# Designing a minibinder against a Thermoflavifilum DUF4286 protein

Our target is a DUF4286 domain-containing protein from Thermoflavifilum. The site is a stretch of beta sheet with its neighboring loops, offering a face for side chains to cover and an edge for another strand to pair with.

Here is the target: MIICNITWNVSTEALERWQNWLRHSWMPVLQQRDVRQLHFCRLLHQPDEGFTFTQQMGVQNMEAYQKLMQRLQPELQEMAQLLGTSVVYFQTVMEEISL

And here is our 94-residue starting binder: SPLSLEEIIERLIEALEENGGYDADELREEVREIERNSGSGAVQVVIIYLLAKFAAVIAKKIRKGDDVDKAVEQFKDLAKALSENGFLVVLFVN

Here is the predicted structure of the unmutated complex.
């Protein structure tokens, strides 16, 4: 399984609008997809600037990851239009190993 | 030859000190604490934790109107080194 972790830094001023976007645009799309191990977390050790959240999601393979990211592009474009530089984020893509 | 994950972690710490004013010895102690508590997944936790701090430094520079070019370039160089170790990392700045 491929694990995608998204880490978001959200300005204090944009937090409420970003959370509304999550609830109404982002999460409904994820819930309609074949996505596993969906976790949404706030970092316990917050940075000096904004608020940091992480989200993990699992997909079958790299092809499924690429299709998911293509499906999520309209939602990410909406976020960019609404919030601009108030949200900075990065993805970390990893393969799950069996222990 | 590609950098090891340990070398990349050290470079992340140095970049945070340079760009974010972090105390590098305090960051090294935080890394050691994560490693003590995380078992086999410690490396991924450390990398994501340090990358999250670096993204916050970049966010702070953007929101203050500071020049971000050096910090963004360093993030991208470290992301490339991580990708060579099987950690695909992509930064998104609007």
């Amino acid at each position: 399984m491929i694990i995608c972790n998204i880490t978001w830094n959200v300005s204090t001023e944009a937090l409420e609008r970003w959370q509304n976007w999550l609830r109404h645009s982002w999460m409904p799309v994820l819930q309609q997809r074949d996505v596993r191990q969906l976790h949404f977390c706030r970092l316990l050790h917050q940075p000096d600037e904004g608020f940091t959240f992480t989200q993990q999601m699992g997909v079958q393979n790299m092809e499924a990851y690429q299709k998911l990211m293509q499906r999520l592009q309209p939602e990410l474009q909406e976020m960019a239009q609404l919030l601009g530089t108030s949200v900075v984020y990065f993805q970390t893509v990893m393969e799950e190993i069996s222990l | 030859s590609p950098l090891s994950l340990e070398e990349i972690i050290e470079r992340l710490i140095e970049a945070l000190e340079e760009n974010g004013g972090y105390d590098a010895d305090e960051l090294r102690e935080e890394v050691r604490e994560i490693e003590r508590n995380s078992g086999s997944g410690a490396v991924q936790v450390v990398i994501i934790y340090l990358l999250a701090k670096f993204a916050a430094v970049i966010a702070k520079k953007i929101r203050k109107g500071d020049d971000v070019d050096k910090a963004v370039e360093q993030f991208k160089d470290l992301a490339k080194a991580l990708s060579e170790n099987g950690f695909l990392v992509v930064l998104f700045v609007n």

The binder lays its third helix across the sheet, over target F90 and M94, while its strand pairs with target Y89, Q91 and V93. Structures and binding changes alike are computer predictions for each variant, not measurements. Each mutant is made from, and compared with, the best design so far, which I'll call the reference.

## The face of the sheet

Looking at L51I, the predicted binding verdict is strongly unfavorable. Binder L51, in the third helix, rests against the ring of target F90. With isoleucine, the binder cannot be placed reliably, so we have no new contacts to read. The two side chains are the same size, but isoleucine branches closer to the backbone, and that shape may fit poorly here.

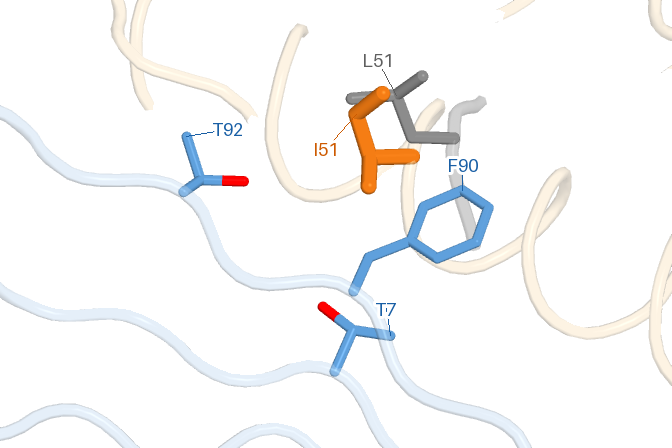
L51I beside target T7, F90 and T92, with the old side chain in gray, the new one in orange and target residues in blue. Dashes in these pictures mark polar contacts in a single prediction; the text counts only contacts that most of the models share.

When you put I48Q into the binder, predicted affinity for the target holds. One helical turn away, binder I48 touches target N5, T92 and M94. Glutamine gives up M94 but hydrogen-bonds to N5 and T92. It looks like an even trade of nonpolar contact for polar bonds, and we keep isoleucine.

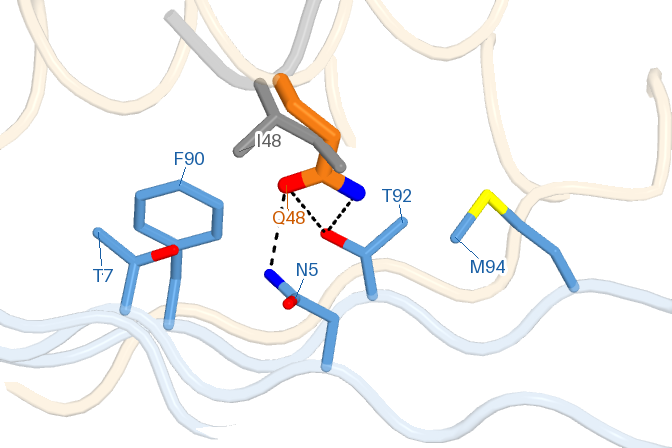
I48Q among target N5, T92 and M94.

In this binder, A55L is predicted to boost binding. Binder A55, also on the third helix, reaches only target F90. Leucine keeps that contact and spreads across target T7, W8, N9, V88 and Y89. Covering more sheet probably outweighs the contacts lost between binder A59 and target V88, and between binder N94 and target G84. This mutant becomes our reference.

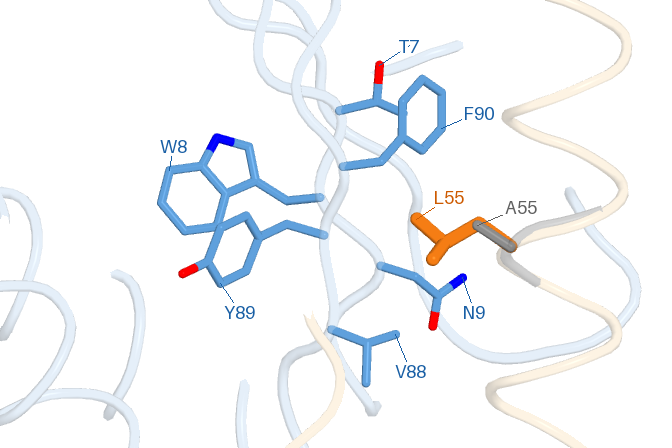
A55L with target T7, W8, N9, V88, Y89 and F90.

F75R is likely, relative to the reference, to be detrimental to modelled binding. Binder F75 reaches from the fourth helix to target F90. Arginine finds no lasting partner on the target, and binder F87 loses target M94 as well. A charged group seems a poor substitute for one aromatic ring against another, so F75 stays.

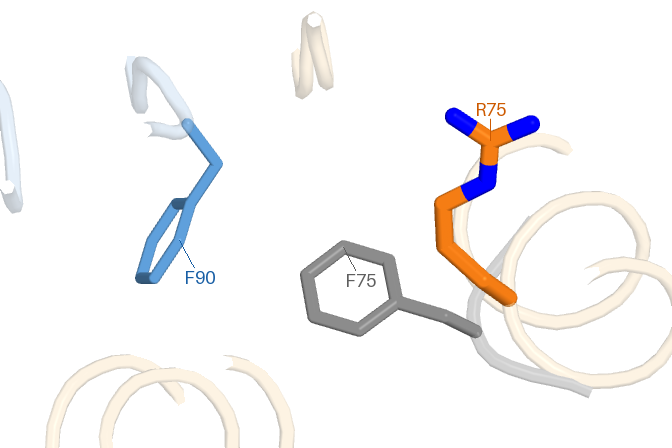
F75R next to target F90.

Looking at A52Y, the computed verdict on binding is unfavorable. Binder A52, on the third helix, only grazes the sheet, whereas tyrosine presses against target T7, L43, T54 and F90. But binder Q44 and F87 both lose target M94, and binder R63 loses its hydrogen bond to the backbone of target T85. The ring may prop the interface apart, and we keep alanine.

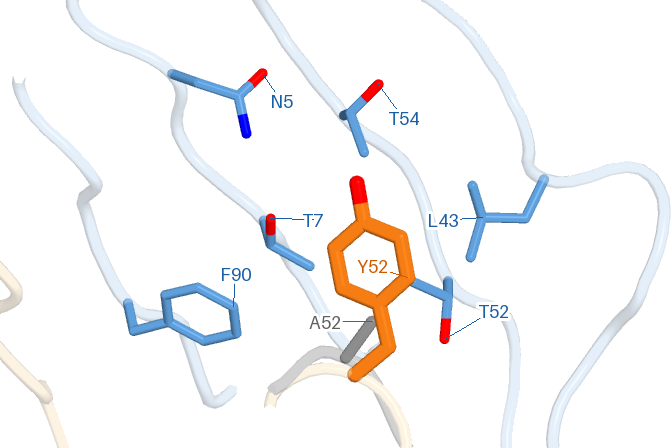
A52Y facing target T7, L43, T54 and F90.

## The helix near the target's loops

When you put A59Y into the binder, expected affinity falls sharply. The methyl group of binder A59 sits against target N9, and with tyrosine there is no trustworthy model of the complex. Crowding is a plausible cause, though we cannot see it directly. The reference stands.

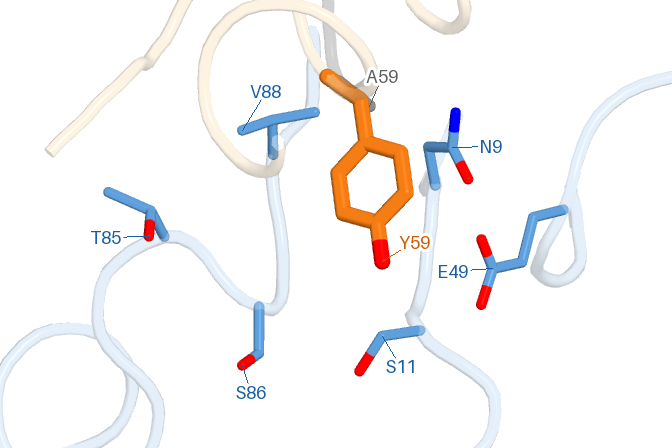
A59Y near target N9, S86 and V88.

In this binder, K60R does not appreciably alter predicted binding. Binder K60 lies against E49 in a target loop, and arginine does the same. Both are long and positively charged, so they presumably suit this acidic neighborhood about equally. We stay with lysine.

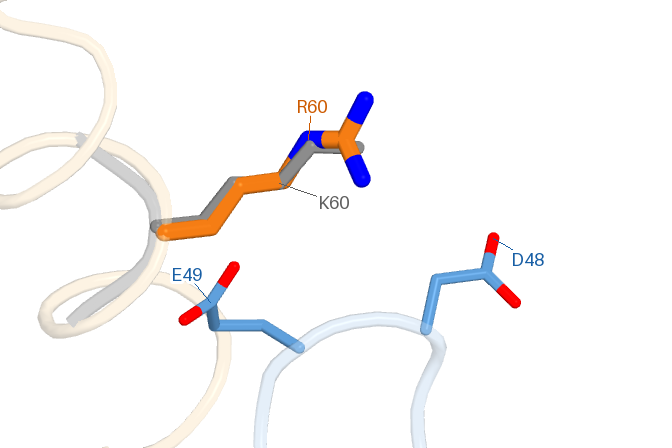
K60R alongside target D48 and E49.

## Along the target's edge strand

L91A+F92Y is expected to be detrimental to binding, relative to the reference. On the binder's strand, position 91 only brushes target Y89 and F90, as leucine or alanine. Tyrosine at binder 92 keeps the backbone hydrogen bond and contact with target Y89 but loses target Q91. Elsewhere, binder L55 loses target W8, and binder F87 loses target M94. We cannot say which replacement is responsible, and neither is kept.

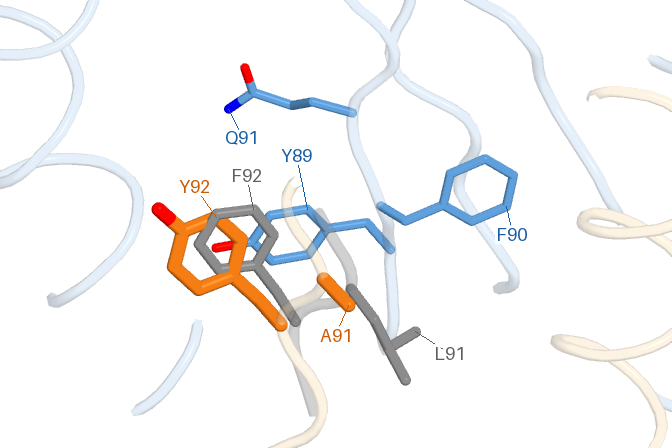
L91A+F92Y opposite target Y89, F90 and Q91.

Looking at Q44I+I48M, the predicted binding verdict is neutral. On the third helix, binder Q44 touches target M94, while isoleucine there makes no consistent contact. Methionine at binder 48 shifts that position's contact from target M94 to F90 and T92. The two effects may each be small, or they may cancel. The reference is unchanged.

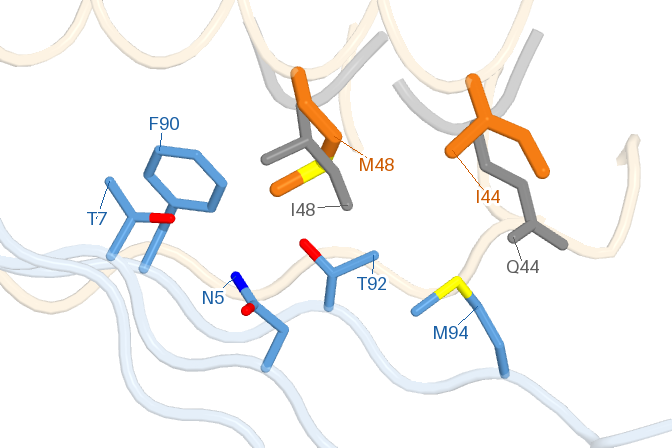
Q44I+I48M with target F90, T92 and M94.

When you put V89T into the binder, predicted affinity rises substantially. Valine and threonine at this strand position both make only glancing contact with target F90, Q91 and T92, so the contacts do not explain the gain. Threonine keeps the branched shape that strands favor while swapping a methyl for a hydroxyl, which might suit these partly polar surroundings. Our reference now carries A55L+V89T.

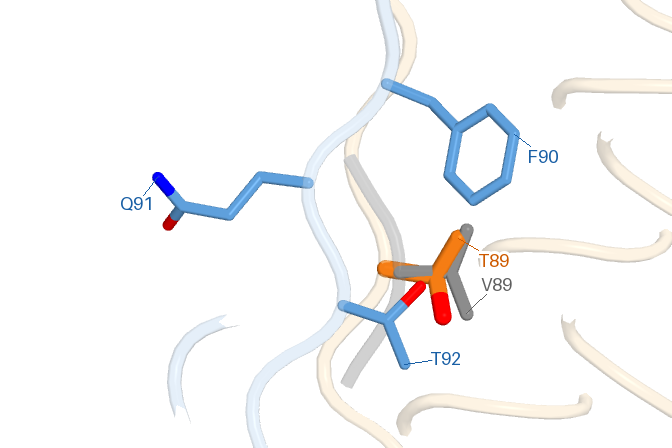
V89T across from target F90, Q91 and T92.

## The two ends of the interface

In this binder, R63T+N94L greatly reduces computed binding. From the third helix, binder R63 forms a salt bridge with target E49 and hydrogen-bonds to target N9 and the backbones of N9, T85 and S86. Threonine scarcely reaches even E49. In the binder's tail, leucine at 94 gains target V88 where asparagine made only faint contacts, and binder V93 gains target Y89, but binder I48, L55 and F87 each lose some contact. I suspect the missing arginine network, though the pair does not isolate it. We keep neither.

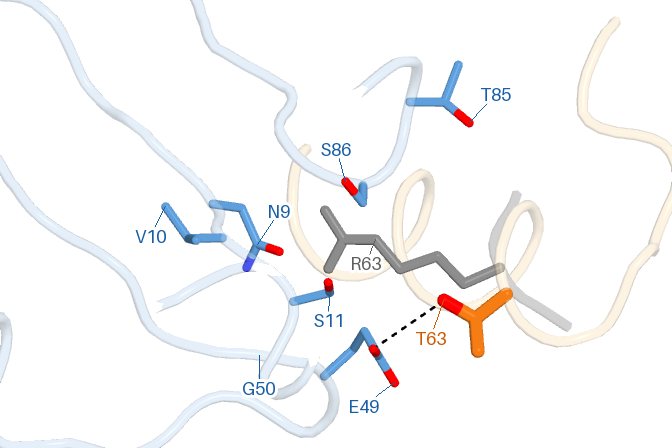
R63T amid target N9, S11, E49, T85 and S86.

Relative to the reference, Q44F is predicted to be detrimental to binding. At the other end of the helix, phenylalanine touches target M94 just as glutamine does, and binder I48 even gains target T92. These contacts leave the decline unexplained, and Q44 stays.

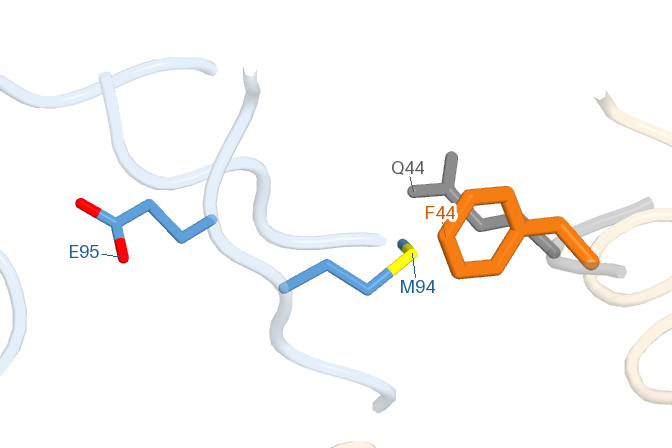
Q44F beside target M94 and E95.

## The middle of the helix

Looking at L55I, the modelled binding verdict is strongly unfavorable. Isoleucine keeps leucine's contacts with target T7, N9, V88 and F90 but loses W8 and Y89, while binder A59 regains target V88. Branching near the backbone may keep it from lying across the sheet as leucine does. We retain L55.

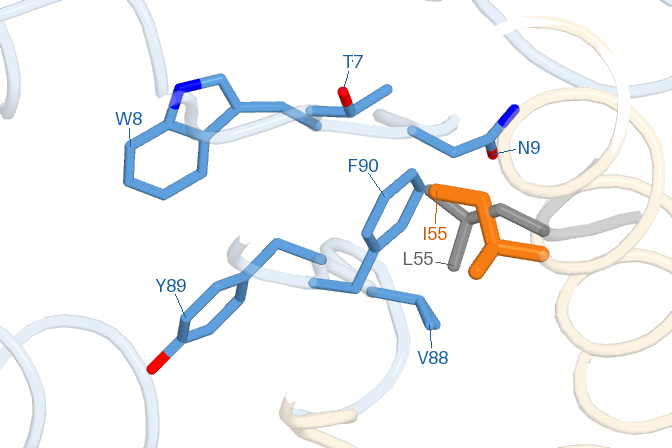
L55I over target T7, W8, N9, V88, Y89 and F90.

When you put L55Y+F92V into the binder, predicted affinity falls steeply. Tyrosine at binder 55 hydrogen-bonds to the backbone of target Y89 but gives up target T7, W8 and N9. Valine at binder 92 loses both the backbone pairing and the contact with target Y89, and contacts shift around binder Q44, I48 and F87. With helix and strand both disturbed, either replacement could be at fault, and neither goes forward.

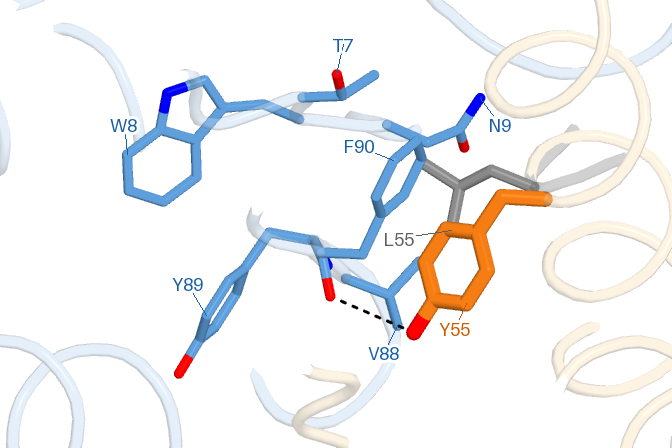
L55Y with target T7, W8, N9, V88, Y89 and F90.

In this binder, A56R is expected to reduce binding severely. Binder A56 nestles against target P47. Arginine instead hydrogen-bonds to target H45, while binder R63 loses its salt bridge to target E49 and its bond to the target T85 backbone, gaining one to the backbone of E49. Binder L88 also picks up target Y65. The long side chain may disturb the fit against the target's loop, so alanine remains.

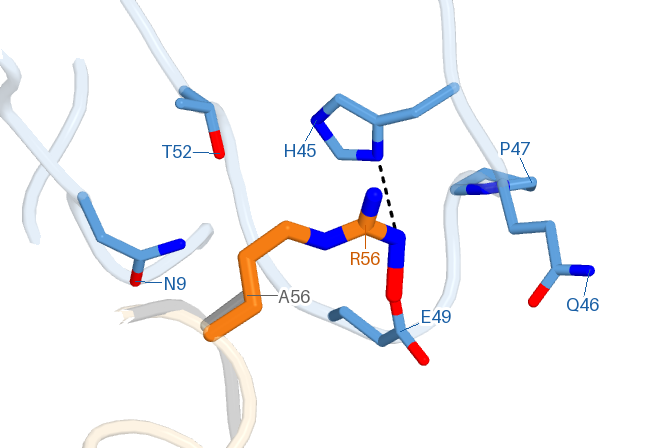
A56R near target H45, P47 and E49.

L55M is likely to be highly detrimental to computed binding, relative to the reference. Methionine reaches the same target residues as leucine, and the only loss is binder A59 against target N9. That hardly accounts for so large a drop. Perhaps a flexible, unbranched chain fills the space less snugly. Again we keep leucine.

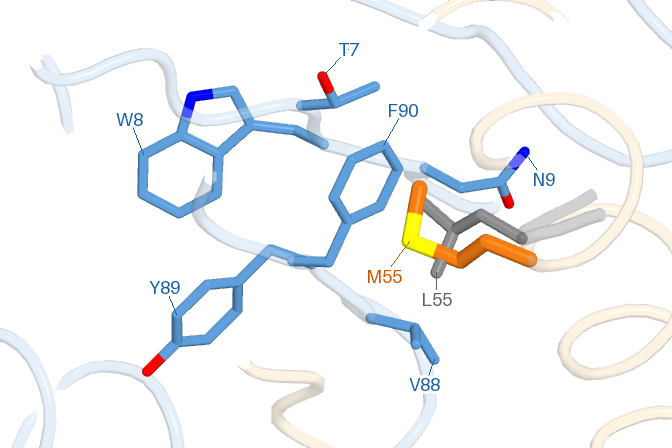
L55M against target T7, W8, N9, V88, Y89 and F90.

## The rim and the paired strand

Looking at Q44K+I62S, the predicted binding verdict is very unfavorable. Lysine at binder 44 preserves the contact with target M94. Farther along the helix, binder I62 leans on target T85, which serine hardly reaches, and binder I48 also loses target N5. The cost could come from the new charge, the lost nonpolar contact, or both. The reference stands.

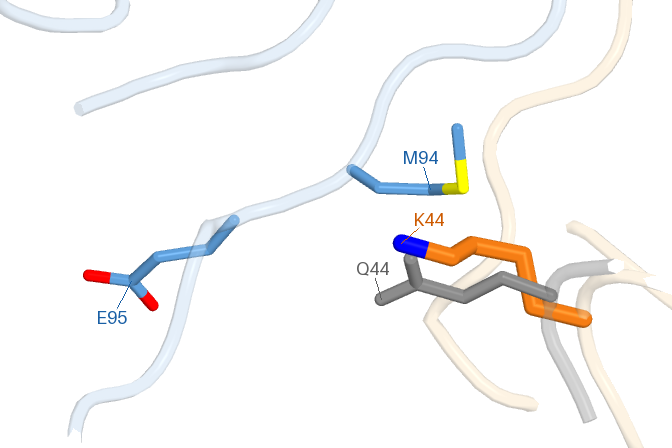
Q44K next to target M94 and E95.

When you put L88D+F92N into the binder, predicted affinity rises. Both strand positions keep their backbone hydrogen bonds, binder 88 with target V93 and binder 92 with target Y89. Aspartate gives up leucine's side-chain contact with target V93, while asparagine still lies against target Y89. Binder T89 now hydrogen-bonds to target T92, binder I48 touches that same threonine, and binder N94 reaches target A80. The strand may be settling more comfortably, though we cannot credit either replacement alone. We carry both forward.

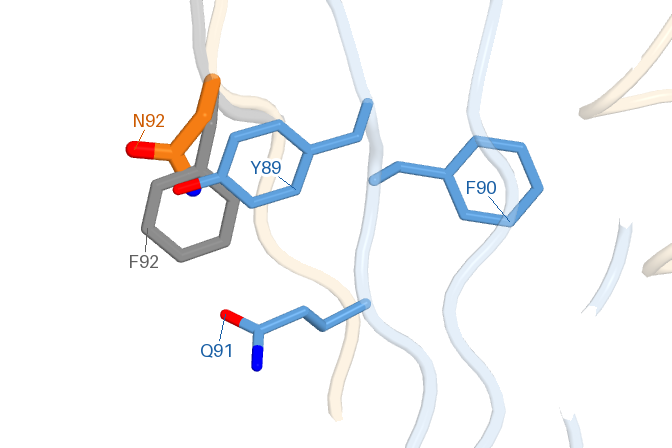
F92N opposite target Y89, F90 and Q91.

## The interface as a whole

The best design overall is A55L+L88D+V89T+F92N. It is predicted to bind far better than the start, and its interface is modelled with confidence.

Here is its sequence: SPLSLEEIIERLIEALEENGGYDADELREEVREIERNSGSGAVQVVIIYLLAKFLAVIAKKIRKGDDVDKAVEQFKDLAKALSENGFDTVLNVN

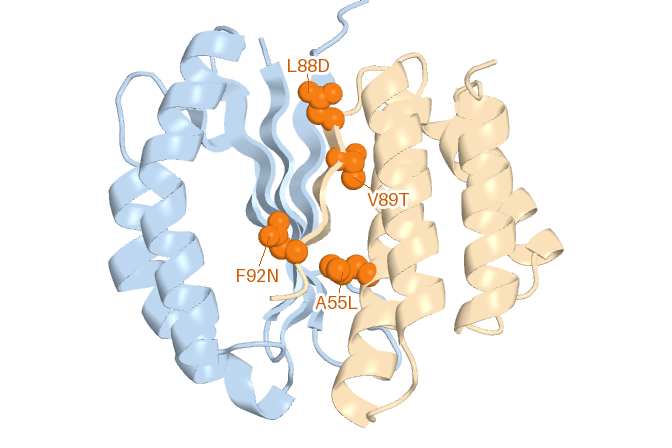
The final complex, with the target in pale blue, the binder in pale orange and side chains that differ from the start as orange spheres.

So what does this target want? Over the sheet, the predictions favor nonpolar side chains of a particular shape, with binder L51, L55 and F75 gathered around target F90. Leucine at 55 does better than alanine and far better than isoleucine or methionine. Binder 48 is more forgiving, accepting glutamine as well as isoleucine.

Toward the target's loops, they favor keeping binder R63 with its polar network and I62 against target T85, although both lessons come from paired replacements. Lysine and arginine serve about equally at binder 60. Along the sheet's edge, they favor intact backbone pairing through binder 88, 90 and 92, with polar side chains on the strand: threonine at 89, and aspartate at 88 together with asparagine at 92.

As for what to avoid in the binder, the predictions argue against isoleucine at 51, arginine at 75 and phenylalanine at 44. They also favor leaving the alanines at 52, 56 and 59 small, since each bulky replacement tried there lowers predicted binding, even when it makes new contacts of its own.